# Substitutions in a nanobody against a RelE/ParE family toxin

The target is a type II toxin-antitoxin system RelE/ParE family toxin from Pasteurellaceae.

Target sequence: MRIFKTKAFNKFAQKNHILDSELLEAVVRAEQGLIDTDLGGAIIKQRIAREGQGRSGGFRSFIFYRINENSYFVAGISKNARNNISAQELAALKKLAKAYAALTPQQIELQIQNRLFIEVLPEGKHE

Starting nanobody, numbered sequentially along the chain: QVQLQESGGGLVQAGGSLRLSCAASGNDDGDDFMGWYRQAPGKEREFVAAIAESGITAYADSVKGRFTISRDNAKNTVYLQMNSLKPEDTAVYYCASGFFDYWGQGTQVTVSS

Co-folded model of the target and the binder:
């Protein structure tokens, strides 16, 4: 499975000092069947565990989860944000997740080249 | 804080076109998605269209093929081109950002028969 941050989520993560290792851990929990909120339509809401604080002390993220062997961190939620998403907001997310499912591998690579998708990788191990 | 300012609403005859704009300002990083929602009198607010920073788009079924969402990332501005307008499209149109945490004040679109 490849895991991406959108450019906007990457800025959120940097602003809030959220590490790629913490994002990877959230997806590893999901792969083990430990999903905090399953919203349907390949969308999950997952708490991001912070070093020394656990899941309850951290941020939350909406993730387009397991779309064609890819997962995408698409929006961050601060701990002070509202906990519920409206039916209309969820409908919008499901439409967007469907659009992500229609991306070809070539379109995904173009997004990476343009730094619109940033890959989440295990600690320091590439090329 | 993000502030959203809609513009471009007005009165138009059925079959006509309008182009809405939403300028975002502020120091927030924002989320990936900006979008348009609308609310007719006595109805719940409904999704119209959304666009990712990457240009990936999604539309409500009721507007697909008639409306086109686009964005200018350098200006942090989102546009909604509305063609083949119908009286059923009459509503206040709201821009949203920050994964629906930030909303504009709305712009009125009125489509007369």
């Amino acid at each position: 499975m490849r895991i991406f941050k959108t450019k906007a989520f990457n800025k959120f993560a940097q602003k809030n000092h959220i590490l790629d290792s913490e994002l990877l851990e959230a997806v590893v929990r999901a792969e083990q069947g430990l999903i905090d909120t399953d919203l349907g339509g390949a969308i999950i809401k997952q708490r991001i565990a912070r070093e020394g604080q656990g899941r309850s002390g951290g941020f939350r993220s909406f993730i387009f989860y397991r779309i064609n062997e890819n997962s995408y961190f698409v929006a961050g939620i601060s701990k002070n944000a509202r906990n519920n998403i409206s039916a209309q907001e969820l409908a919008a997310l499901k439409k967007l997740a469907k659009a992500y499912a229609a991306l070809t591998p070539q379109q995904i690579e173009l997004q990476i080249q343009n730094r619109l998708f940033i890959e989440v990788l295990p600690e320091g191990k590439h090329e | 804080q993000v502030q959203l300012q809609e513009s471009g609403g007005g009165l138009v005859q059925a079959g006509g076109s309008l182009r809405l704009s939403c300028a975002a300002s502020g120091n927030d990083d924002g989320d990936d998605f900006m979008g348009w929602y609308r609310q007719a009198p006595g109805k719940e607010r409904e999704f119209v269209a959304a666009i990712a920073e990457s240009g990936i788009t999604a539309y409500a079924d009721s507007v697909k093929g008639r409306f086109t969402i686009s964005r200018d990332n350098a200006k942090n501005t989102v546009y909604l081109q509305m063609n083949s307008l119908k009286p059923e499209d009459t509503a206040v149109y709201y821009c949203a950002s920050g994964f629906f945490d930030y909303w504009g004040q709305g712009t009125q679109v009125t489509v007369s028969s």

All structures and binding outcomes here were computed, and none was measured.

## Step 1: F33Y+Y59W+F100L+D101N

Consider F33Y+Y59W+F100L+D101N, which left predicted binding about the same. In CDR1, F33 had rested against the target's hydrophobic F64, V74 and L96; tyrosine kept only L96. In CDR3, L100 lost target E89 while N101 settled against target R82. Losses and gains may have balanced, and the starting design remained the current lead.

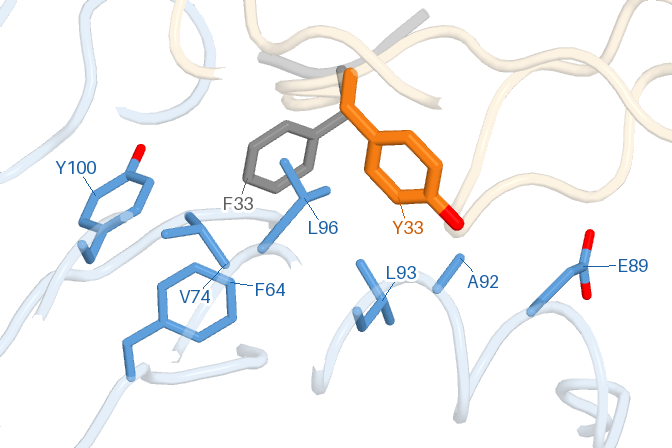
F33Y near target F64, V74 and L96, with the old side chain gray, the new one orange and target residues blue. In every panel, a dashed line is a polar contact in that particular model; only those that persist from model to model count as bonds in the text.

## Step 2: D31Y+D32N+I56Y+A58Y

In silico, D31Y+D32N+I56Y+A58Y lowered affinity sharply, leaving no reliable binding pose. In CDR2, I56 had lain against target A99, Y100 and L103, and A58 against K95 and L96. Tyrosines may have crowded this largely helical surface, though the CDR1 substitutions could also have contributed.

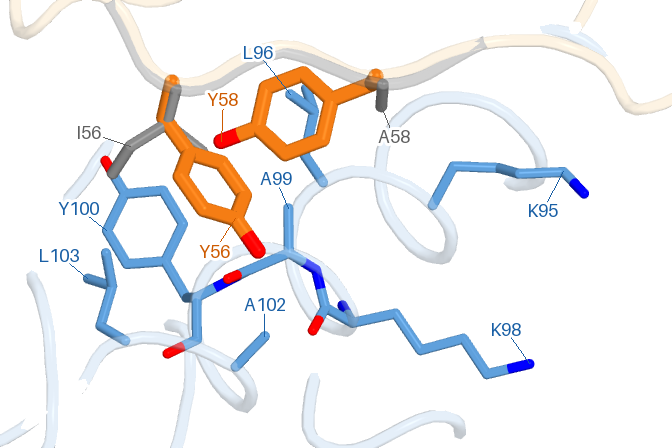
I56Y+A58Y laid onto the earlier pose, near target K95, L96, A99, Y100 and L103.

## Step 3: D29H+F33W+I56L+A58Y

When D29H+F33W+I56L+A58Y was modelled, it came out far behind the current lead, again without a dependable pose. Larger side chains replaced both F33 and A58, which had shared target L96. The recurrence of A58Y cast suspicion on it without isolating it.

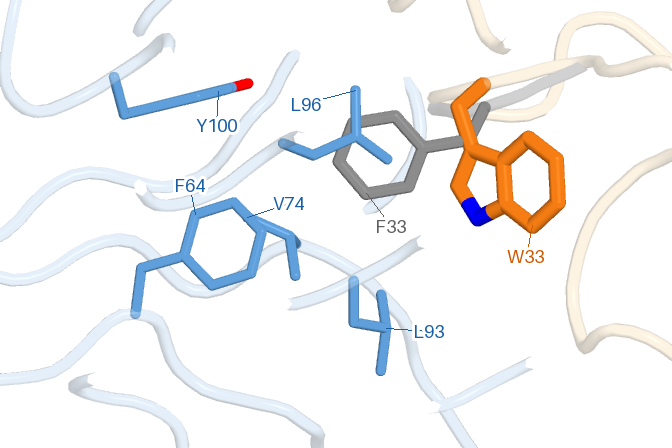
F33W laid onto the earlier pose, near target F64, V74 and L96.

## Step 4: S54Q+F99Q

Once S54Q+F99Q was introduced, the nanobody was predicted to bind far more loosely. In CDR2, Q54 reached target Q111 and F117 and hydrogen-bonded to the L116 backbone. In CDR3, however, Q99 gave up phenylalanine's contacts with target F62, A75 and L93. A polar amide probably suited that nonpolar patch poorly.

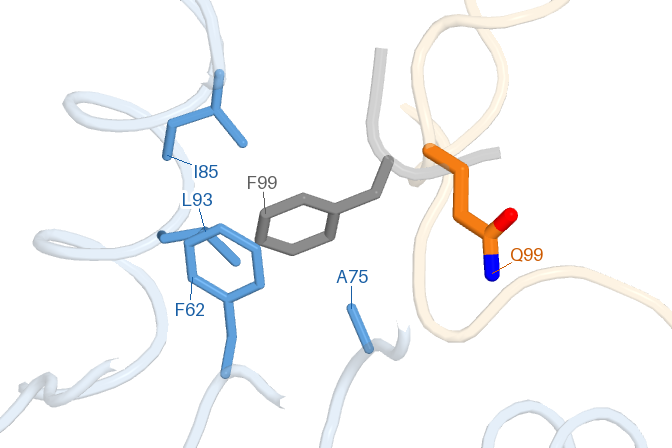
F99Q near target F62, A75, I85 and L93.

## Step 5: G30I+F99V

In the G30I+F99V variant, the predicted hold on the target was essentially unchanged, and the current lead stood. V99 lost target L93 but kept F62 and A75, and its backbone hydrogen-bonded to R82. I30, like the glycine, only grazed target A8. Position 99 apparently needed no aromatic ring.

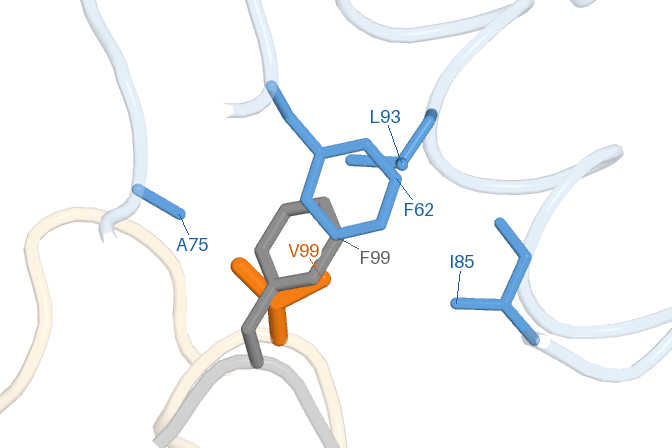
F99V near target F62, A75 and L93.

## Step 6: D29I+Y59R+F100L+D101Y

Consider D29I+Y59R+F100L+D101Y, which made little difference to predicted binding and was not kept. Y101 leaned against target R82, while L100 only brushed E89. The nanobody's D31 and E53 gained polar contacts around target T6 and K7, perhaps offsetting F33's loss of target F64 and V74.

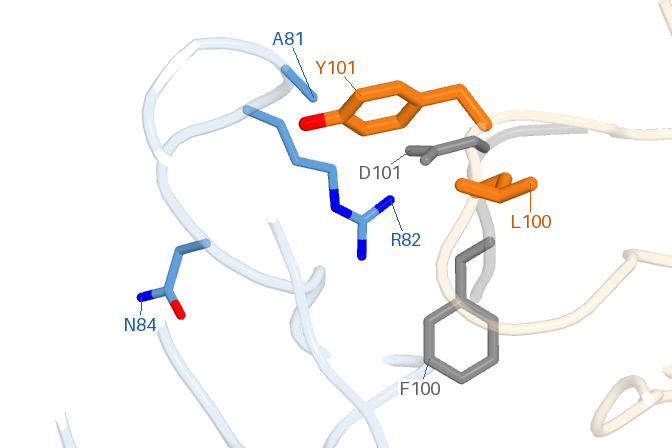
F100L+D101Y near target R82, with the old binder laid onto the new pose.

## Step 7: D32E

In silico, D32E raised affinity, and the variant became the current lead. The CDR1 aspartate had touched target A8; glutamate, with the same charge and an extra methylene, met T6 instead. Reach therefore seemed to matter. In this design, neighboring F33 also contacted target L93 and Y100.

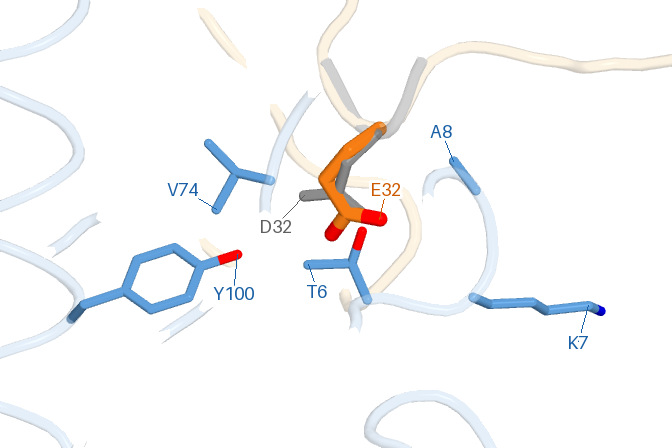
D32E near target T6, K7 and A8.

## Step 8: A50L

When A50L was modelled, it came out behind the current lead. The CDR2 alanine had sat against target L96, whereas leucine met A92, and F33 lost target Y100. The larger side chain probably disturbed a close fit, despite new contacts elsewhere.

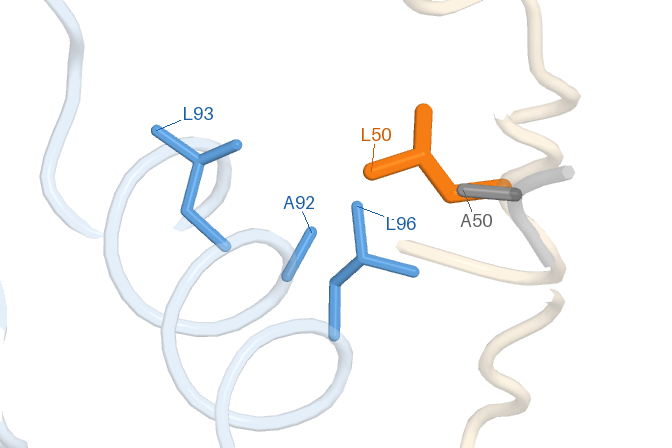
A50L near target A92, L93 and L96.

## Step 9: F33I+S54P+A58S+F100N

Once F33I+S54P+A58S+F100N was introduced, predicted binding weakened greatly and no convincing pose emerged. The set removed the rings of F33 and F100, both of which had touched target L93, and placed a hydroxyl beside target L96. Lost hydrophobic contact was a plausible cause, although proline might also have distorted CDR2.

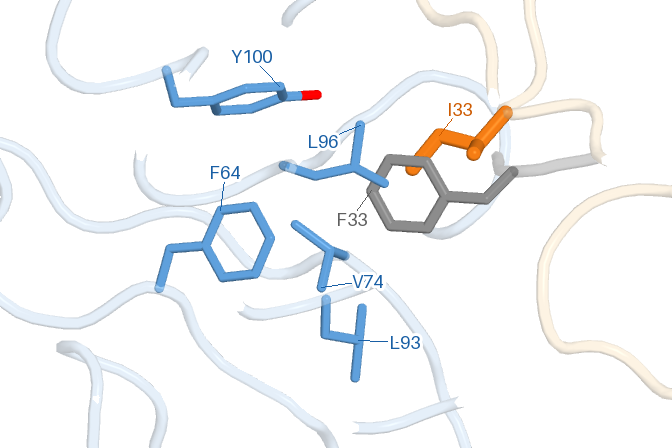
F33I near target F64, V74, L93, L96 and Y100.

## Step 10: F33L+A58S

In the F33L+A58S variant, the predicted hold was much weaker, and the complex could not be reliably modelled. Leucine was hydrophobic but perhaps unable to span target F64, V74, L93, L96 and Y100 as F33 had. The accompanying serine left the cause uncertain.

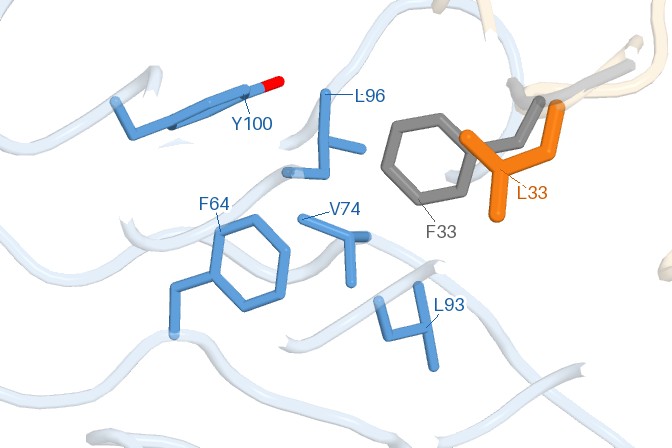
F33L near target F64, V74, L93, L96 and Y100.

## Step 11: S54K+F100N

Consider S54K+F100N, which greatly worsened predicted binding. K54 lost serine's contact with target L116. N100 stayed beside target E89 but lost L93 and the backbone hydrogen bond to R82, while F33 slipped from target F64 and Y100. Either polar replacement could have unsettled the hydrophobic center.

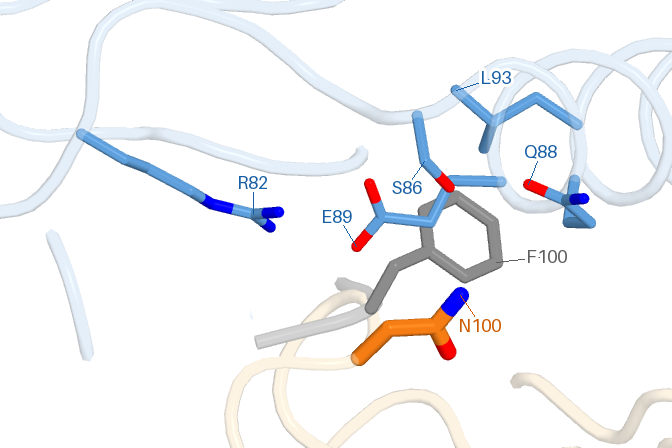
F100N near target R82, E89 and L93.

## Step 12: G30L+E32Y+F33W+F99L

In silico, G30L+E32Y+F33W+F99L lowered affinity. Y32 met target A8 instead of T6. W33 kept target L93 and L96 but traded F64, V74 and Y100 for A75, while L99 lost F62 and L93. The salt bridge from E53 to target K7 also broke. Tryptophan may have displaced its neighbors, though its effect was not isolated.

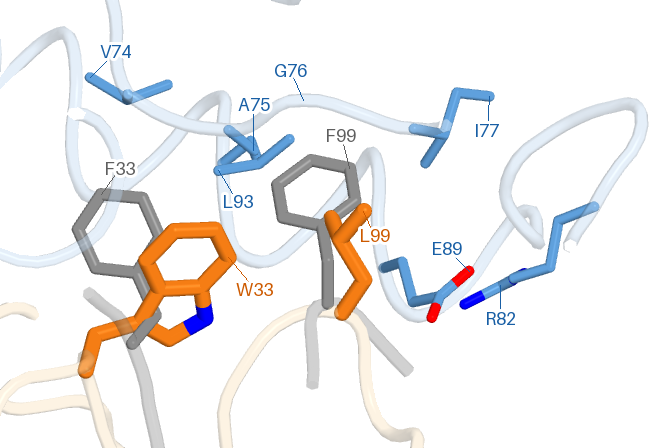
F33W+F99L near target V74, A75, R82 and L93.

## Step 13: F33V

When F33V was modelled, it came out far behind the current lead. Of the hydrophobic patch that phenylalanine had covered, valine reached only target L96, and E53 lost its salt bridge to target K7. This lone substitution suggested that position 33 needed size and shape as well as hydrophobicity.

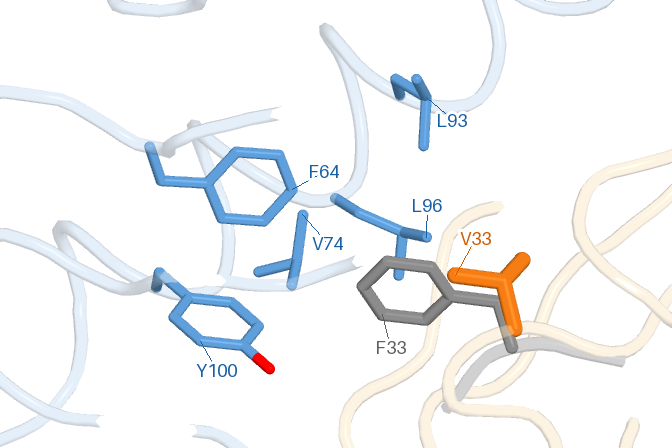
F33V near target F64, V74, L93, L96 and Y100.

## Step 14: F33K+A58I+F99Y+F100L

Once F33K+A58I+F99Y+F100L was introduced, the nanobody was expected to bind much more loosely. K33 retained only target L96 and brought a charge to a nonpolar site, probably at a cost. Y99 exchanged target F62 for V74, and L100 lost L93. I58 added target A92, but nearby F47 and A50 lost K95 and L96, respectively.

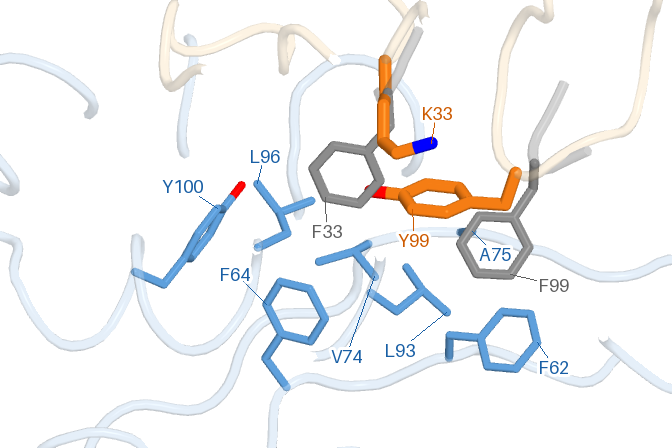
F33K+F99Y near target F62, F64, V74, L93 and L96.

## Step 15: G30I+G98I

In the G30I+G98I variant, the predicted hold was stronger, making it the current lead. In CDR3, G98 had made no lasting contact, whereas isoleucine reached target L93. E32 gained a hydrogen bond to the target's A8 backbone and I56 reached F117, although F100 lost R82 and E89. Since I30 still only grazed A8, added hydrophobic contact at position 98 was the likelier explanation.

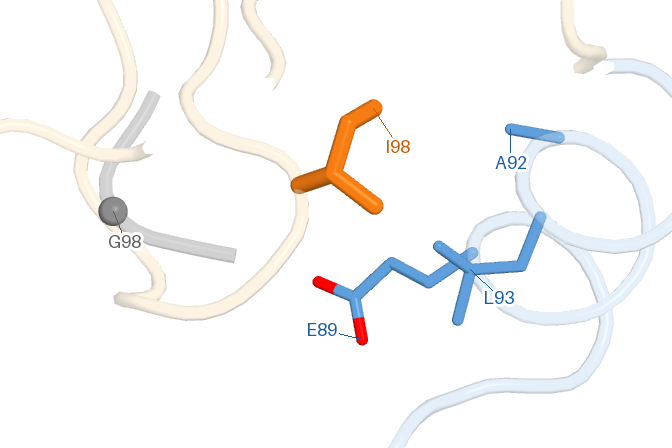
G98I near target E89, A92 and L93, with the old binder laid onto the new pose.

## Step 16: D28T+D31I+S54A+F99L

Consider D28T+D31I+S54A+F99L, which improved predicted binding and became the current lead. L99 kept target F62 and L93, reached I85, and moved its backbone hydrogen bond from R82 to E89. F100 took over target A75, and D101 escaped the like charge of E89. A54 kept target L116 and added a backbone hydrogen bond to Q111. T28 and I31 made little or no contact, though I30 now met target F12. F99L had also appeared in the weaker variant of step 12, so any benefit probably depended on its neighbors.

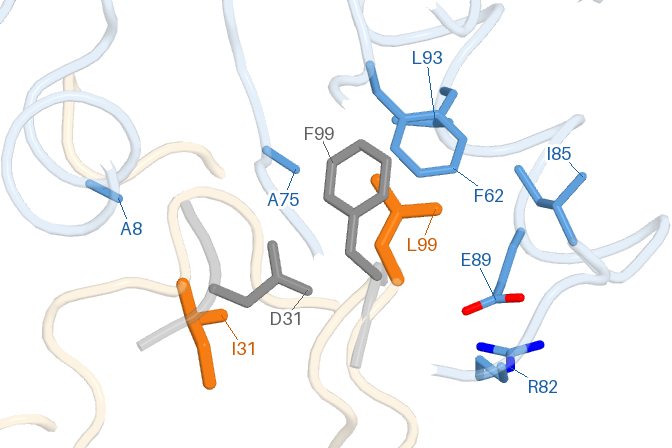
F99L+D31I near target A8, F62, I85, E89 and L93.

## Step 17: F100Y

In silico, F100Y did not appreciably alter affinity, and phenylalanine was retained. Tyrosine preserved the contact with target A75 and added a hydrogen bond to the G76 backbone. That bond may merely have repaid the cost of taking the hydroxyl out of water.

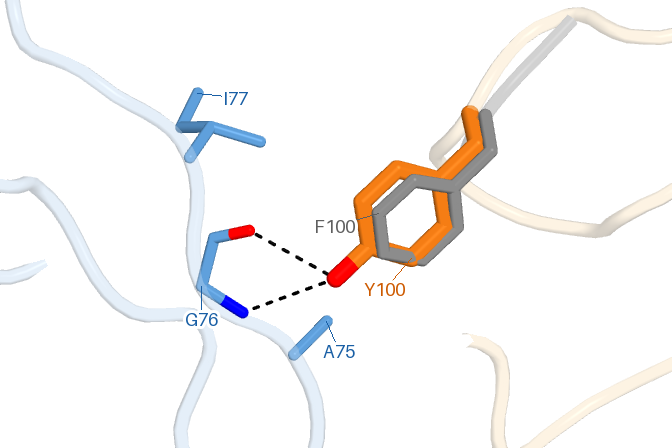
F100Y near target A75, G76 and I77.

## Step 18: I30M+A58D

When I30M+A58D was modelled, it came out behind the current lead. M30 added target K15 to isoleucine's contacts with K11 and F12, but D29 lost its salt bridge to K15. D58 paired with target K95 while losing L96, and framework D61 lost its own bridge to K95. The new charge apparently just replaced an existing pairing at the expense of hydrophobic contact.

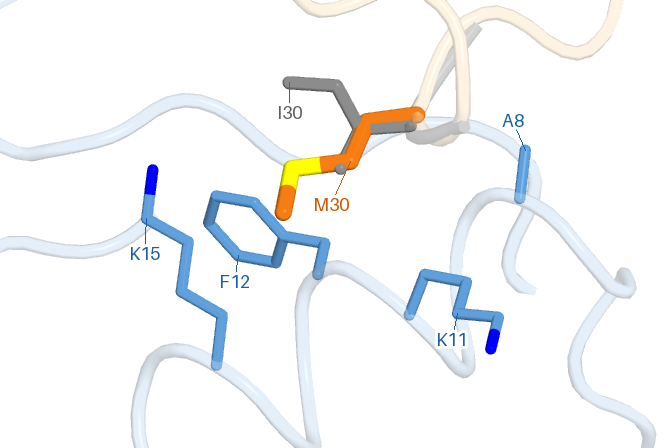
I30M near target K11, F12 and K15.

## The final design

The best design came from step 16 and carried D28T+G30I+D31I+D32E+S54A+G98I+F99L. It was predicted to bind far better than the starting nanobody, with a confidently modelled interface.

Final sequence: QVQLQESGGGLVQAGGSLRLSCAASGNTDIIEFMGWYRQAPGKEREFVAAIAEAGITAYADSVKGRFTISRDNAKNTVYLQMNSLKPEDTAVYYCASILFDYWGQGTQVTVSS

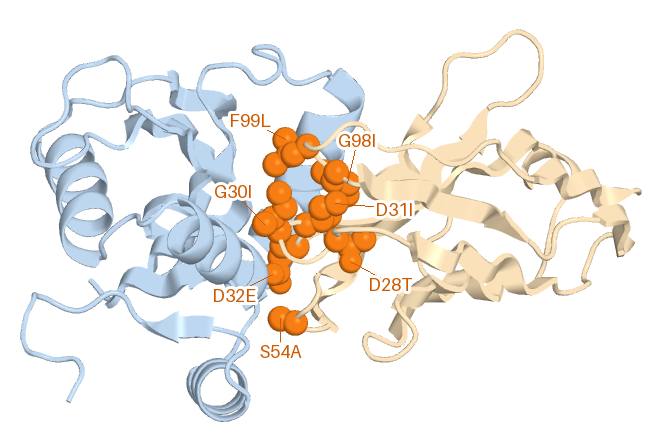
The final complex, with the target pale blue, the binder pale orange and side chains that differ from the start as orange spheres.

## What the target wants from a binder

The predictions favored phenylalanine at nanobody position 33, covering target F64, V74, L93, L96 and Y100. Only tyrosine appeared there without a loss. In CDR3, they favored hydrophobic side chains: I98 against target L93, L99 against F62, I85 and L93, and phenylalanine or tyrosine at 100 against A75. In CDR2, they favored alanines at 50 and 58 beside target L96, alanine at 54 beside L116, and I56 against A99, Y100, L103 and F117.

Around this center, the preferred design placed I30 against target K11 and F12, and F47 against A92 and K95. Its acidic D29, E53 and D61 paired with target K15, K7 and K95, respectively, and the longer acid at 32 reached target T6 and A8.

The predictions argued most directly against shrinking F33 or enlarging A50. On the less certain evidence of combined substitutions, they also disfavored replacing A58, putting tryptophan or lysine at 33, and placing polar amides at 99 or 100.